# Substitutions in an antibody Fv against a DUF4326 domain-containing protein

The target is a DUF4326 domain-containing protein (residues unprefixed): MPKVLNKKHDTIPLGEAVYIGRPTVYGNPFIIGQHGDRDEVIRKYAEYLIQNPDLMKQVRSELRGKDLVCWCAPEPCHGDVLLYYANFEEY

The starting Fv, numbered sequentially along its heavy (H:) and light (L:) chains, is: VH: EVQLVQSGAEVKKPGSSVKVSCKASGYTFTDYEMHWVRQAPGQGLEWIGEIDPEEGVTNYNQKFKDRATLTVDKSTSTAYMELSSLRSEDTAVYYCARLLKPDTKEDDPIIWGQGTLVTVSS VL: DIQMTQSPSSVSASVGDRVTITCKASQGKISNPAWYQQKPGKSPKLLIYARNKRASGVPSRFSDSGSGTDFTLTISSLQPEDFATYFCQQFGVLPFTFGGGTKVEIK

Folding the sequences together gives this model.
Amino acid sequence: MPKVLNKKHDTIPLGEAVYIGRPTVYGNPFIIGQHGDRDEVIRKYAEYLIQNPDLMKQVRSELRGKDLVCWCAPEPCHGDVLLYYANFEEY
Amino acid sequence: EVQLVQSGAEVKKPGSSVKVSCKASGYTFTDYEMHWVRQAPGQGLEWIGEIDPEEGVTNYNQKFKDRATLTVDKSTSTAYMELSSLRSEDTAVYYCARLLKPDTKEDDPIIWGQGTLVTVSS
Amino acid sequence: DIQMTQSPSSVSASVGDRVTITCKASQGKISNPAWYQQKPGKSPKLLIYARNKRASGVPSRFSDSGSGTDFTLTISSLQPEDFATYFCQQFGVLPFTFGGGTKVEIK
């Protein structure tokens, strides 16, 4: 079951877990405190992803079935949004 | 001004160790990872590993796992890369580079130090 | 490990030429690479990351494109200061490997 890993805490599986922070295309452009609290920033990231169909297609094709690596887990973050869209259809 | 200033060139014998320093200034040291990369003369770039300066957590390229050790000293904002059991093939310029972590300000995500030449010769 | 195969290894070009450099990943569906410029005796300098985000001070003649396994850096009109070696680096999976480099030389 794919999950979000934290580089601070978790043993990172080499070659399989996908890094989703900067400087990758998956990095969250919204900053806590500047663009809202944590929940607001995550909602903005979800909207940003929906508004970028080419990026959404890349998320579905590249991240499906893979553990994601960030700096935030277990706190909620953009990694949770990416897991959702990569592994599930939404209607 | 953001700067990564590395220690000076080293000449080493095979079988010995080298420890390269990388002193950071002009930014919050723990907001960025420190990566280490080397470049043999006339060759491409090779990723050695990374360290989170806040917690000291490291990830290494498997090629270097048994010989490389990455550390930081937060009190001096300095990162270190130690490479042991040196061989002539380890002759290279060693670079530190910082990588932006999430939740920092808009900034260039990657800035490089000036490099440190390590020469391994008998 | 993901290999990044960069081509060509070198190119001779004139000022004003359009130059295209390719990086190909050994496994599909890797995130867009970062691109660097390196001049002799200097450290690499970040050019582009995250699909067409230019680093500070990088002119608009530099752009990138591609998806899946095939990625391209383009210099739309080569300038004298662009004669250098260029590298890609993938940040998809550990270890974060580099392409072998492309030397852009004056014709």

Every structure and outcome here reflects a computational prediction of the interface, and none is a laboratory measurement.

## 1. H:T104L and L:A50E

H:Thr104 in CDR-H3 grazes target Arg22 and Ile31, while L:Ala50 in CDR-L2 shares a backbone hydrogen bond with Pro23. The variant with leucine and glutamate is predicted to bind less favorably than the starting design, which is kept. No reliable pose emerges, so contacts cannot explain the decline.

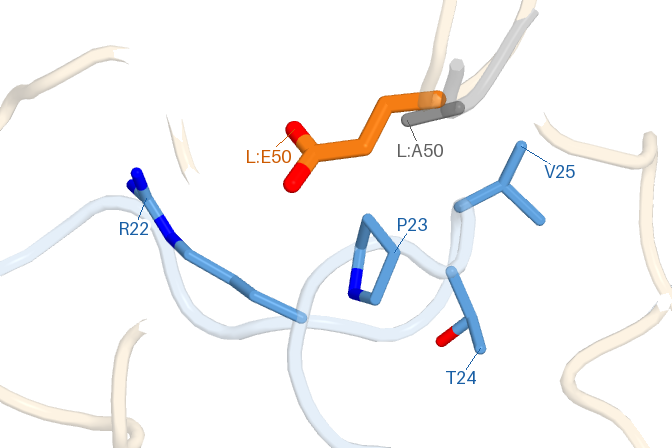
L:A50E beside Arg22, Pro23, Thr24 and Val25, with the old side chain gray, the new one orange and target residues blue. The close-ups each come from a single predicted structure, whose polar contacts are dashed; the text counts only contacts that most of the models share.

## 2. H:E33K and L:G92E

H:Glu33 in CDR-H1 forms a salt bridge with Lys7 and rests against Trp71; L:Gly92 in CDR-L3 pairs its backbone with that of Tyr19. Predicted binding strength shrinks sharply, and both substitutions are dropped. The pose is uncertain; repulsion between H:Lys33 and Lys7 is plausible, but neither substitution is isolated.

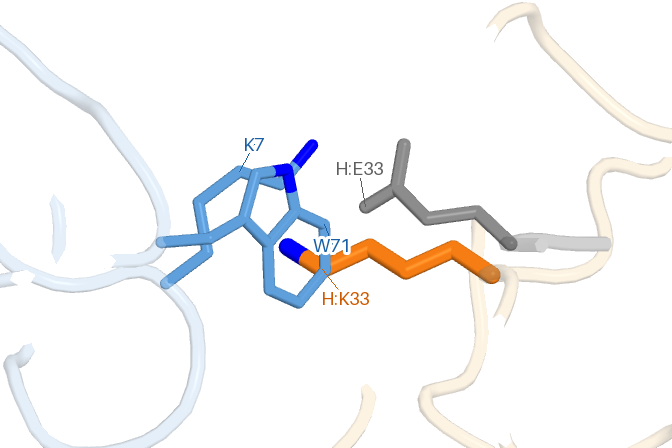
H:E33K near target Lys7 and Trp71, with the variant laid onto the earlier pose.

## 3. H:L100P and H:K101I

In CDR-H3, H:Leu100 lies against Arg22 and H:Lys101 against Trp71. Following these substitutions, modelled binding is essentially unaltered, and the starting design stays. Proline and isoleucine keep the same partners. A new hydrogen bond from H:Thr104 to Arg22 may offset the lost contact between H:Leu99 and Pro23.

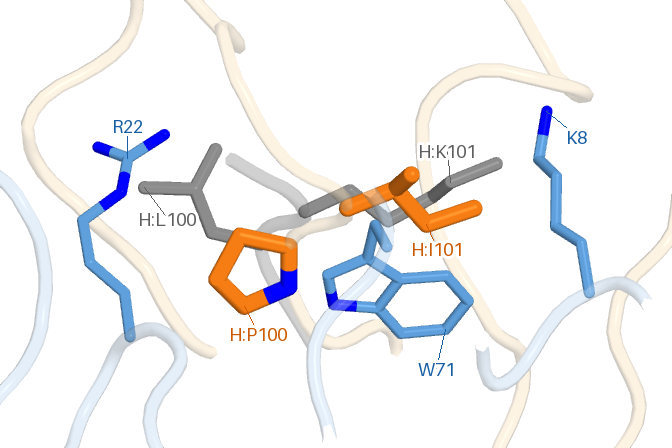
H:L100P and H:K101I with target Lys8, Arg22 and Trp71.

## 4. H:K101V

H:Lys101, which leans on Trp71, becomes valine. In simulations of the complex, this variant is predicted to bind far more favorably and becomes the best design so far. H:Val101 packs against Arg22, and its backbone hydrogen-bonds to Trp71 and the Arg22 backbone. H:Leu100 shifts from Arg22 to Lys7, and H:Asp52 gains a salt bridge with Lys8. A short, branched, uncharged residue probably lets the loop settle against this basic surface.

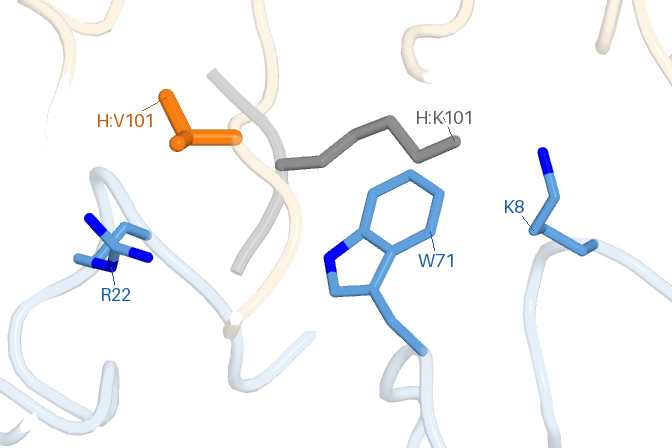
H:K101V with target Lys8, Arg22 and Trp71.

## 5. H:V57W

H:Val57 in CDR-H2 only brushes the loop from Lys7 to Asp10. With tryptophan, predicted binding strength persists at about the same level, so valine stays. The indole lies against Lys7 and Lys8 and hydrogen-bonds to the Lys8 backbone, yet these added contacts bring no evident benefit.

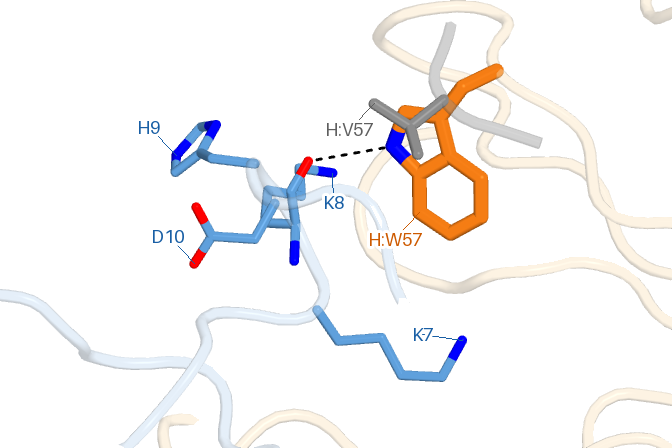
H:V57W with target Lys7, Lys8, His9 and Asp10.

## 6. L:S31K and L:G92A

L:Ser31 in CDR-L1 nestles against Thr24, Val25 and Tyr26, and L:Gly92 bonds to the Tyr19 backbone. Following the substitutions, computed binding is reduced, and neither is kept. Alanine preserves the backbone bond, whereas lysine leaves serine's partners for Gln58. The site may be too tight for lysine, although alanine could also contribute.

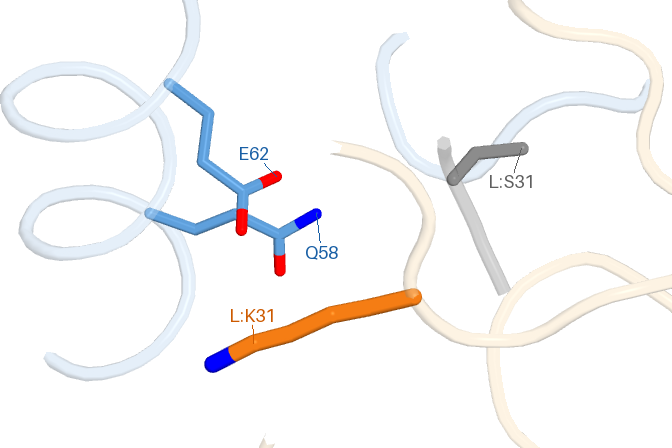
L:S31K near target Gln58 and Glu62, with the old binder laid onto the new pose.

## 7. H:E33M and H:L100I

H:Glu33 pairs with the charge of Lys7 and touches Trp71; H:Leu100 contacts Lys7, Tyr19 and Trp71. The variant is expected to bind about as favorably as the best design so far and is not adopted. Methionine retains the packing without the salt bridge, isoleucine additionally reaches Pro23, and H:Asp107 gains a salt bridge with Arg22. Gains and losses may cancel.

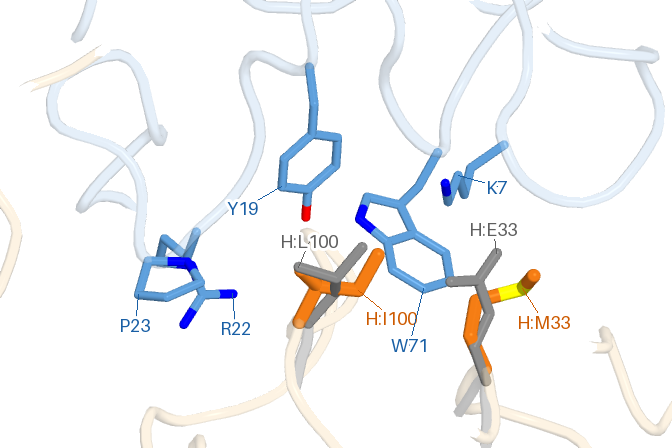
H:L100I and H:E33M with target Lys7, Tyr19, Pro23 and Trp71.

## 8. H:L100P

H:Leu100, seated against Lys7, Tyr19 and Trp71, becomes proline, this time next to H:Val101. Predicted binding strength shrinks greatly, and leucine stays. Proline contacts Arg22 instead, and H:Val101 loses its bonds to Arg22 and Trp71. Proline's constrained backbone probably disrupts a loop arrangement that had not yet formed in trial 3, where proline is tolerated.

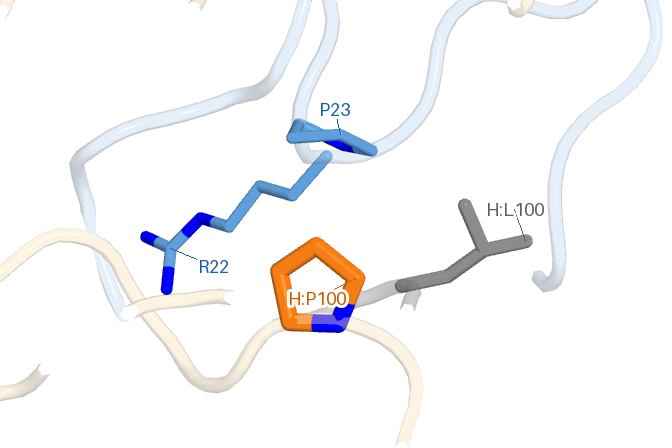
H:L100P near target Arg22 and Pro23, with the old binder laid onto the new pose.

## 9. H:P102K

H:Pro102 in CDR-H3 rests on Trp71 and bonds to Arg22 through its backbone. Following the change to lysine, modelled binding is greatly reduced, so proline remains. Lysine still touches Trp71 but lies close to Lys8, and H:Val101 loses its Arg22 packing and Trp71 bond. Charge repulsion and a more flexible loop are likely causes.

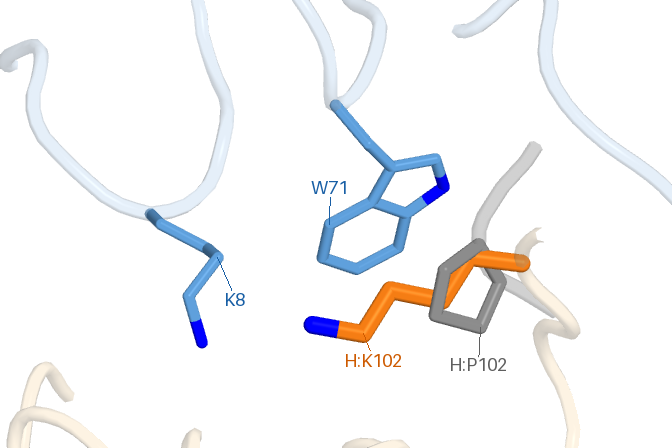
H:P102K with target Lys8 and Trp71.

## 10. H:K105S and H:I110T

Further along CDR-H3, the H:Lys105 backbone bonds to Arg22, and H:Ile110 skims Pro23. The variant is predicted to bind less favorably than the best design so far and is set aside. Serine keeps the bond, while threonine makes no lasting target contact. Such small differences do not readily explain the result.

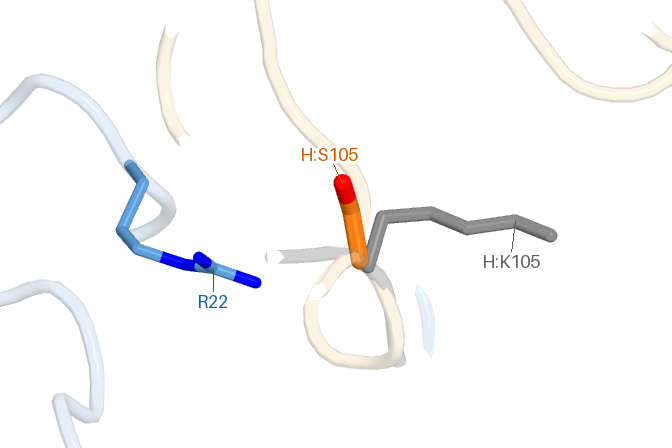
H:K105S with target Arg22.

## 11. H:E33Q and L:G92T

H:Glu33 holds Lys7 by a salt bridge and touches Trp71, while L:Gly92 offers only its backbone bond to Tyr19. For this variant, predicted binding strength grows, and both substitutions are carried forward. Glutamine hydrogen-bonds to the side chain and backbone of Lys7; threonine keeps the Tyr19 bond and adds packing against Val18. H:Asp103 gains a bond to the Trp71 backbone as H:Val101 loses its bond to that residue. Either substitution could account for the improvement.

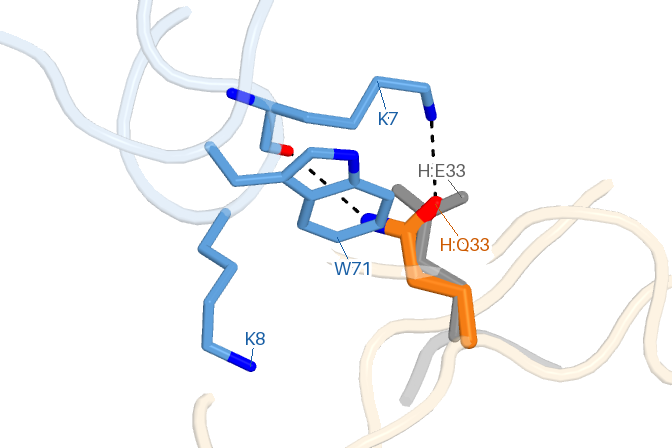
H:E33Q with target Lys7, Lys8 and Trp71.

## 12. H:N59D and H:L100N

H:Asn59 in CDR-H2 lightly touches Lys7 and Ile12, and H:Leu100 sits against Tyr19 and Trp71. Following the substitutions, computed binding is greatly reduced, and both are discarded. Aspartate bonds to the Ile12 backbone and asparagine keeps leucine's neighbors, but H:Asp103 releases Trp71 and H:Glu106 loses its bond to Gln34. A polar amide may suit these aromatic surroundings poorly, though its effect is not isolated.

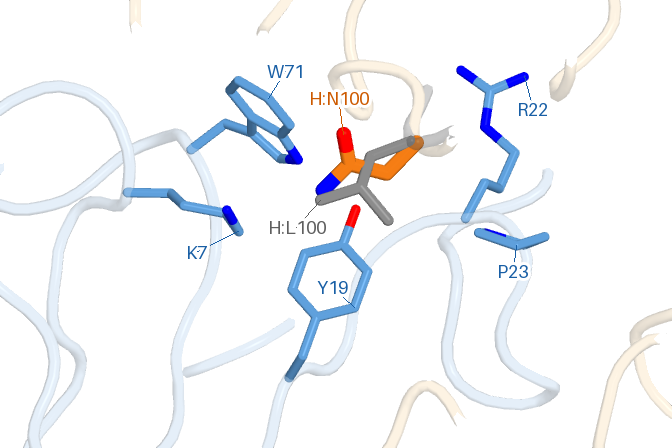
H:L100N with target Lys7, Tyr19, Pro23 and Trp71.

## 13. H:D52E and H:D103M

H:Asp52 in CDR-H2 forms a salt bridge with Lys8; H:Asp103 in CDR-H3 bonds to the Trp71 backbone and, through its own backbone, to Arg22. In simulations of the complex, the variant is predicted to bind less favorably and is not retained. Glutamate preserves the salt bridge, while methionine keeps Arg22 but trades Trp71 for Cys77. The lost side-chain hydrogen bond may be responsible.

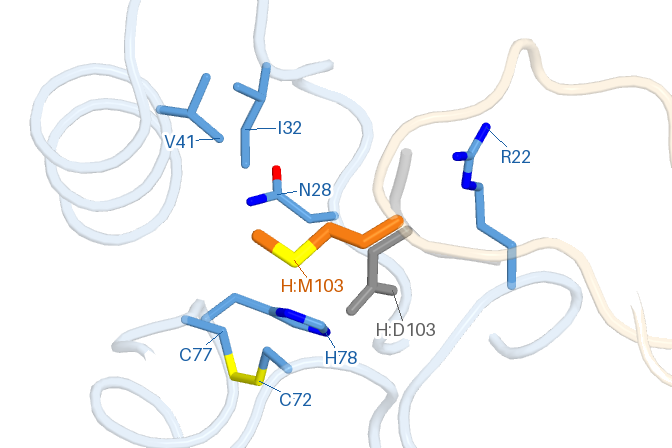
H:D103M with target Arg22, Cys72, Cys77 and His78.

## 14. L:S31Y

L:Ser31, now resting against Tyr26, becomes tyrosine. Predicted binding strength shrinks, and serine stays. Tyrosine finds no stable partner, and H:Asp103 and H:Glu106 lose hydrogen bonds to the target. Together with trial 6, this suggests that the position suits a small side chain.

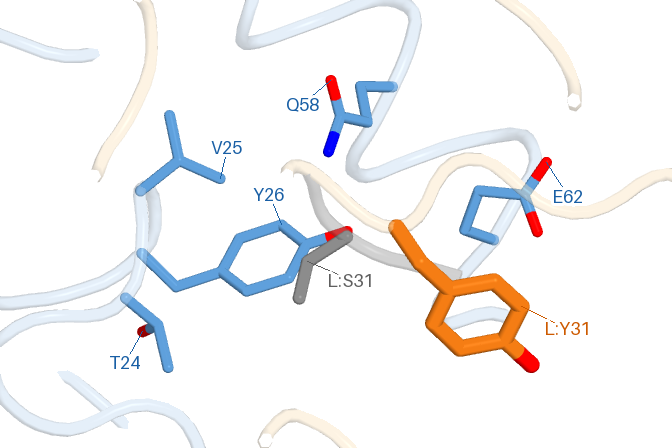
L:S31Y with target Thr24, Val25, Tyr26, Gln58 and Glu62.

## 15. L:I30K and L:F91W

L:Ile30 in CDR-L1 grazes Glu62, and L:Phe91 in CDR-L3 lies against Pro23. Following the substitutions, modelled binding is reduced, and neither is adopted. The lysine backbone bonds to Glu62 and tryptophan extends to Thr24, but L:Asn32 loses its bond to Gln58 and the CDR-H3 bonds rearrange. The larger residues may shift the Fv slightly.

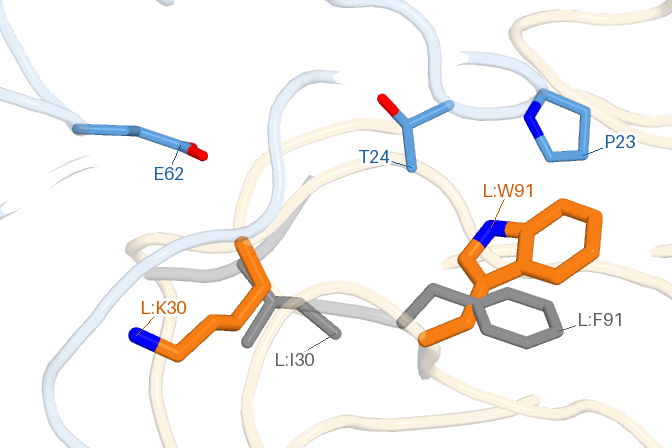
L:F91W and L:I30K with target Pro23, Thr24 and Glu62.

## 16. L:N32Q and L:F91V

L:Asn32 in CDR-L1 hydrogen-bonds to Gln58 on a target helix, while L:Phe91 contacts Pro23. The variant is expected to bind less favorably than the best design so far, which stands. Glutamine only brushes Val25 and Gln58, and valine still meets Pro23. The longer amide probably misses the bonding geometry, and valine may cover the proline less fully.

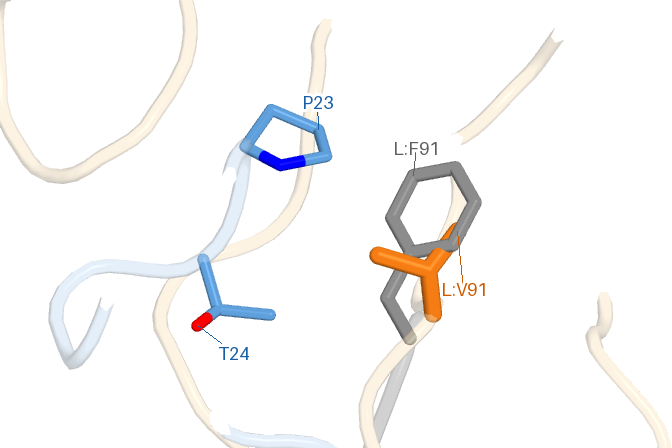
L:F91V with target Pro23 and Thr24.

## 17. H:P102Y and H:K105T

H:Pro102 and H:Lys105 both bond to Arg22 through their backbones, and the proline also touches Trp71. Predicted binding strength shrinks, so both original residues remain. Tyrosine still meets Trp71, but neither new residue bonds to Arg22, and H:Asp103 lets go of Arg22 and Trp71. An altered loop shape is the likely explanation.

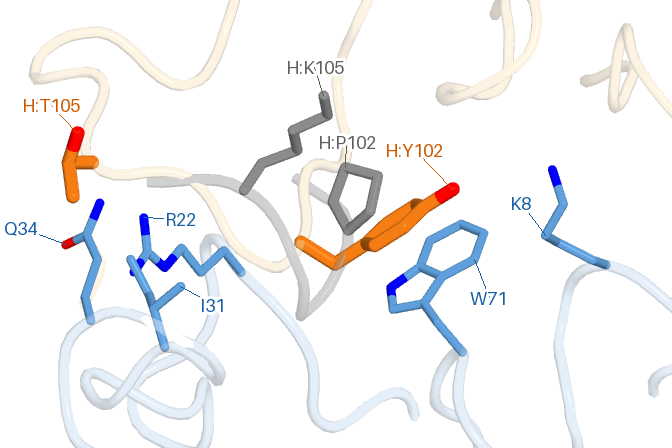
H:P102Y and H:K105T with target Arg22, Ile31, Gln34 and Trp71.

## 18. H:T58Q and L:T92H

H:Thr58 in CDR-H2 has no persistent target contact; L:Thr92 touches Val18 and bonds to the Tyr19 backbone. Following the substitutions, computed binding is enhanced, and both are kept. Histidine retains threonine's contacts, and glutamine likewise finds no partner. H:Glu55 and H:Val57 now pack against Lys8, and H:Val101 regains its Trp71 bond. The benefit may therefore be indirect and cannot be assigned to either substitution.

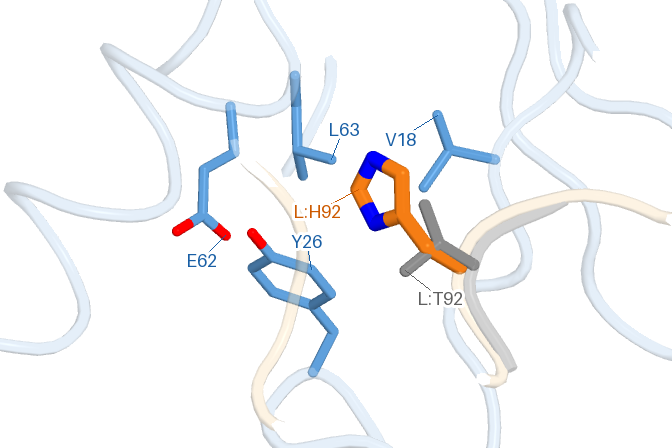
L:T92H with target Val18, Tyr26, Glu62 and Leu63.

## What the predictions favor

The best design overall carries H:E33Q, H:T58Q, H:K101V and L:G92H, and is predicted to bind far more favorably than the start: VH: EVQLVQSGAEVKKPGSSVKVSCKASGYTFTDYQMHWVRQAPGQGLEWIGEIDPEEGVQNYNQKFKDRATLTVDKSTSTAYMELSSLRSEDTAVYYCARLLVPDTKEDDPIIWGQGTLVTVSS VL: DIQMTQSPSSVSASVGDRVTITCKASQGKISNPAWYQQKPGKSPKLLIYARNKRASGVPSRFSDSGSGTDFTLTISSLQPEDFATYFCQQFHVLPFTFGGGTKVEIK

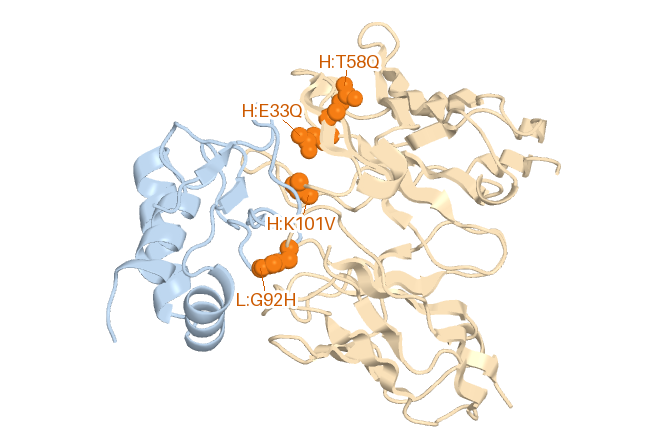
The final complex, with the target pale blue, the binder pale orange and side chains that differ from the start as orange spheres.

The predictions favor a CDR-H3 whose backbone engages Arg22 and Trp71, with a branched hydrophobic residue at H:100, proline at H:102, aspartate at H:103 and, most clearly, valine at H:101. Target Lys7 and Lys8 are met by acidic H:Glu50, H:Asp52 and H:Glu54, while a neutral hydrogen-bonding residue serves at H:33.

In the light chain, they favor a small residue at L:31, asparagine at L:32 facing Gln58, and phenylalanine at L:91 against Pro23. Threonine or histidine at L:92 can reach Val18 while preserving the backbone bond to Tyr19, and L:Ala50 and L:Leu94 pair with the target backbone at Pro23 and Gly15.

They disfavor lysine near Lys7, Lys8 and Trp71, bulk at L:31, replacement of H:Pro102, and proline or a polar residue at H:100 beside H:Val101. Preferences drawn only from paired substitutions remain the least certain.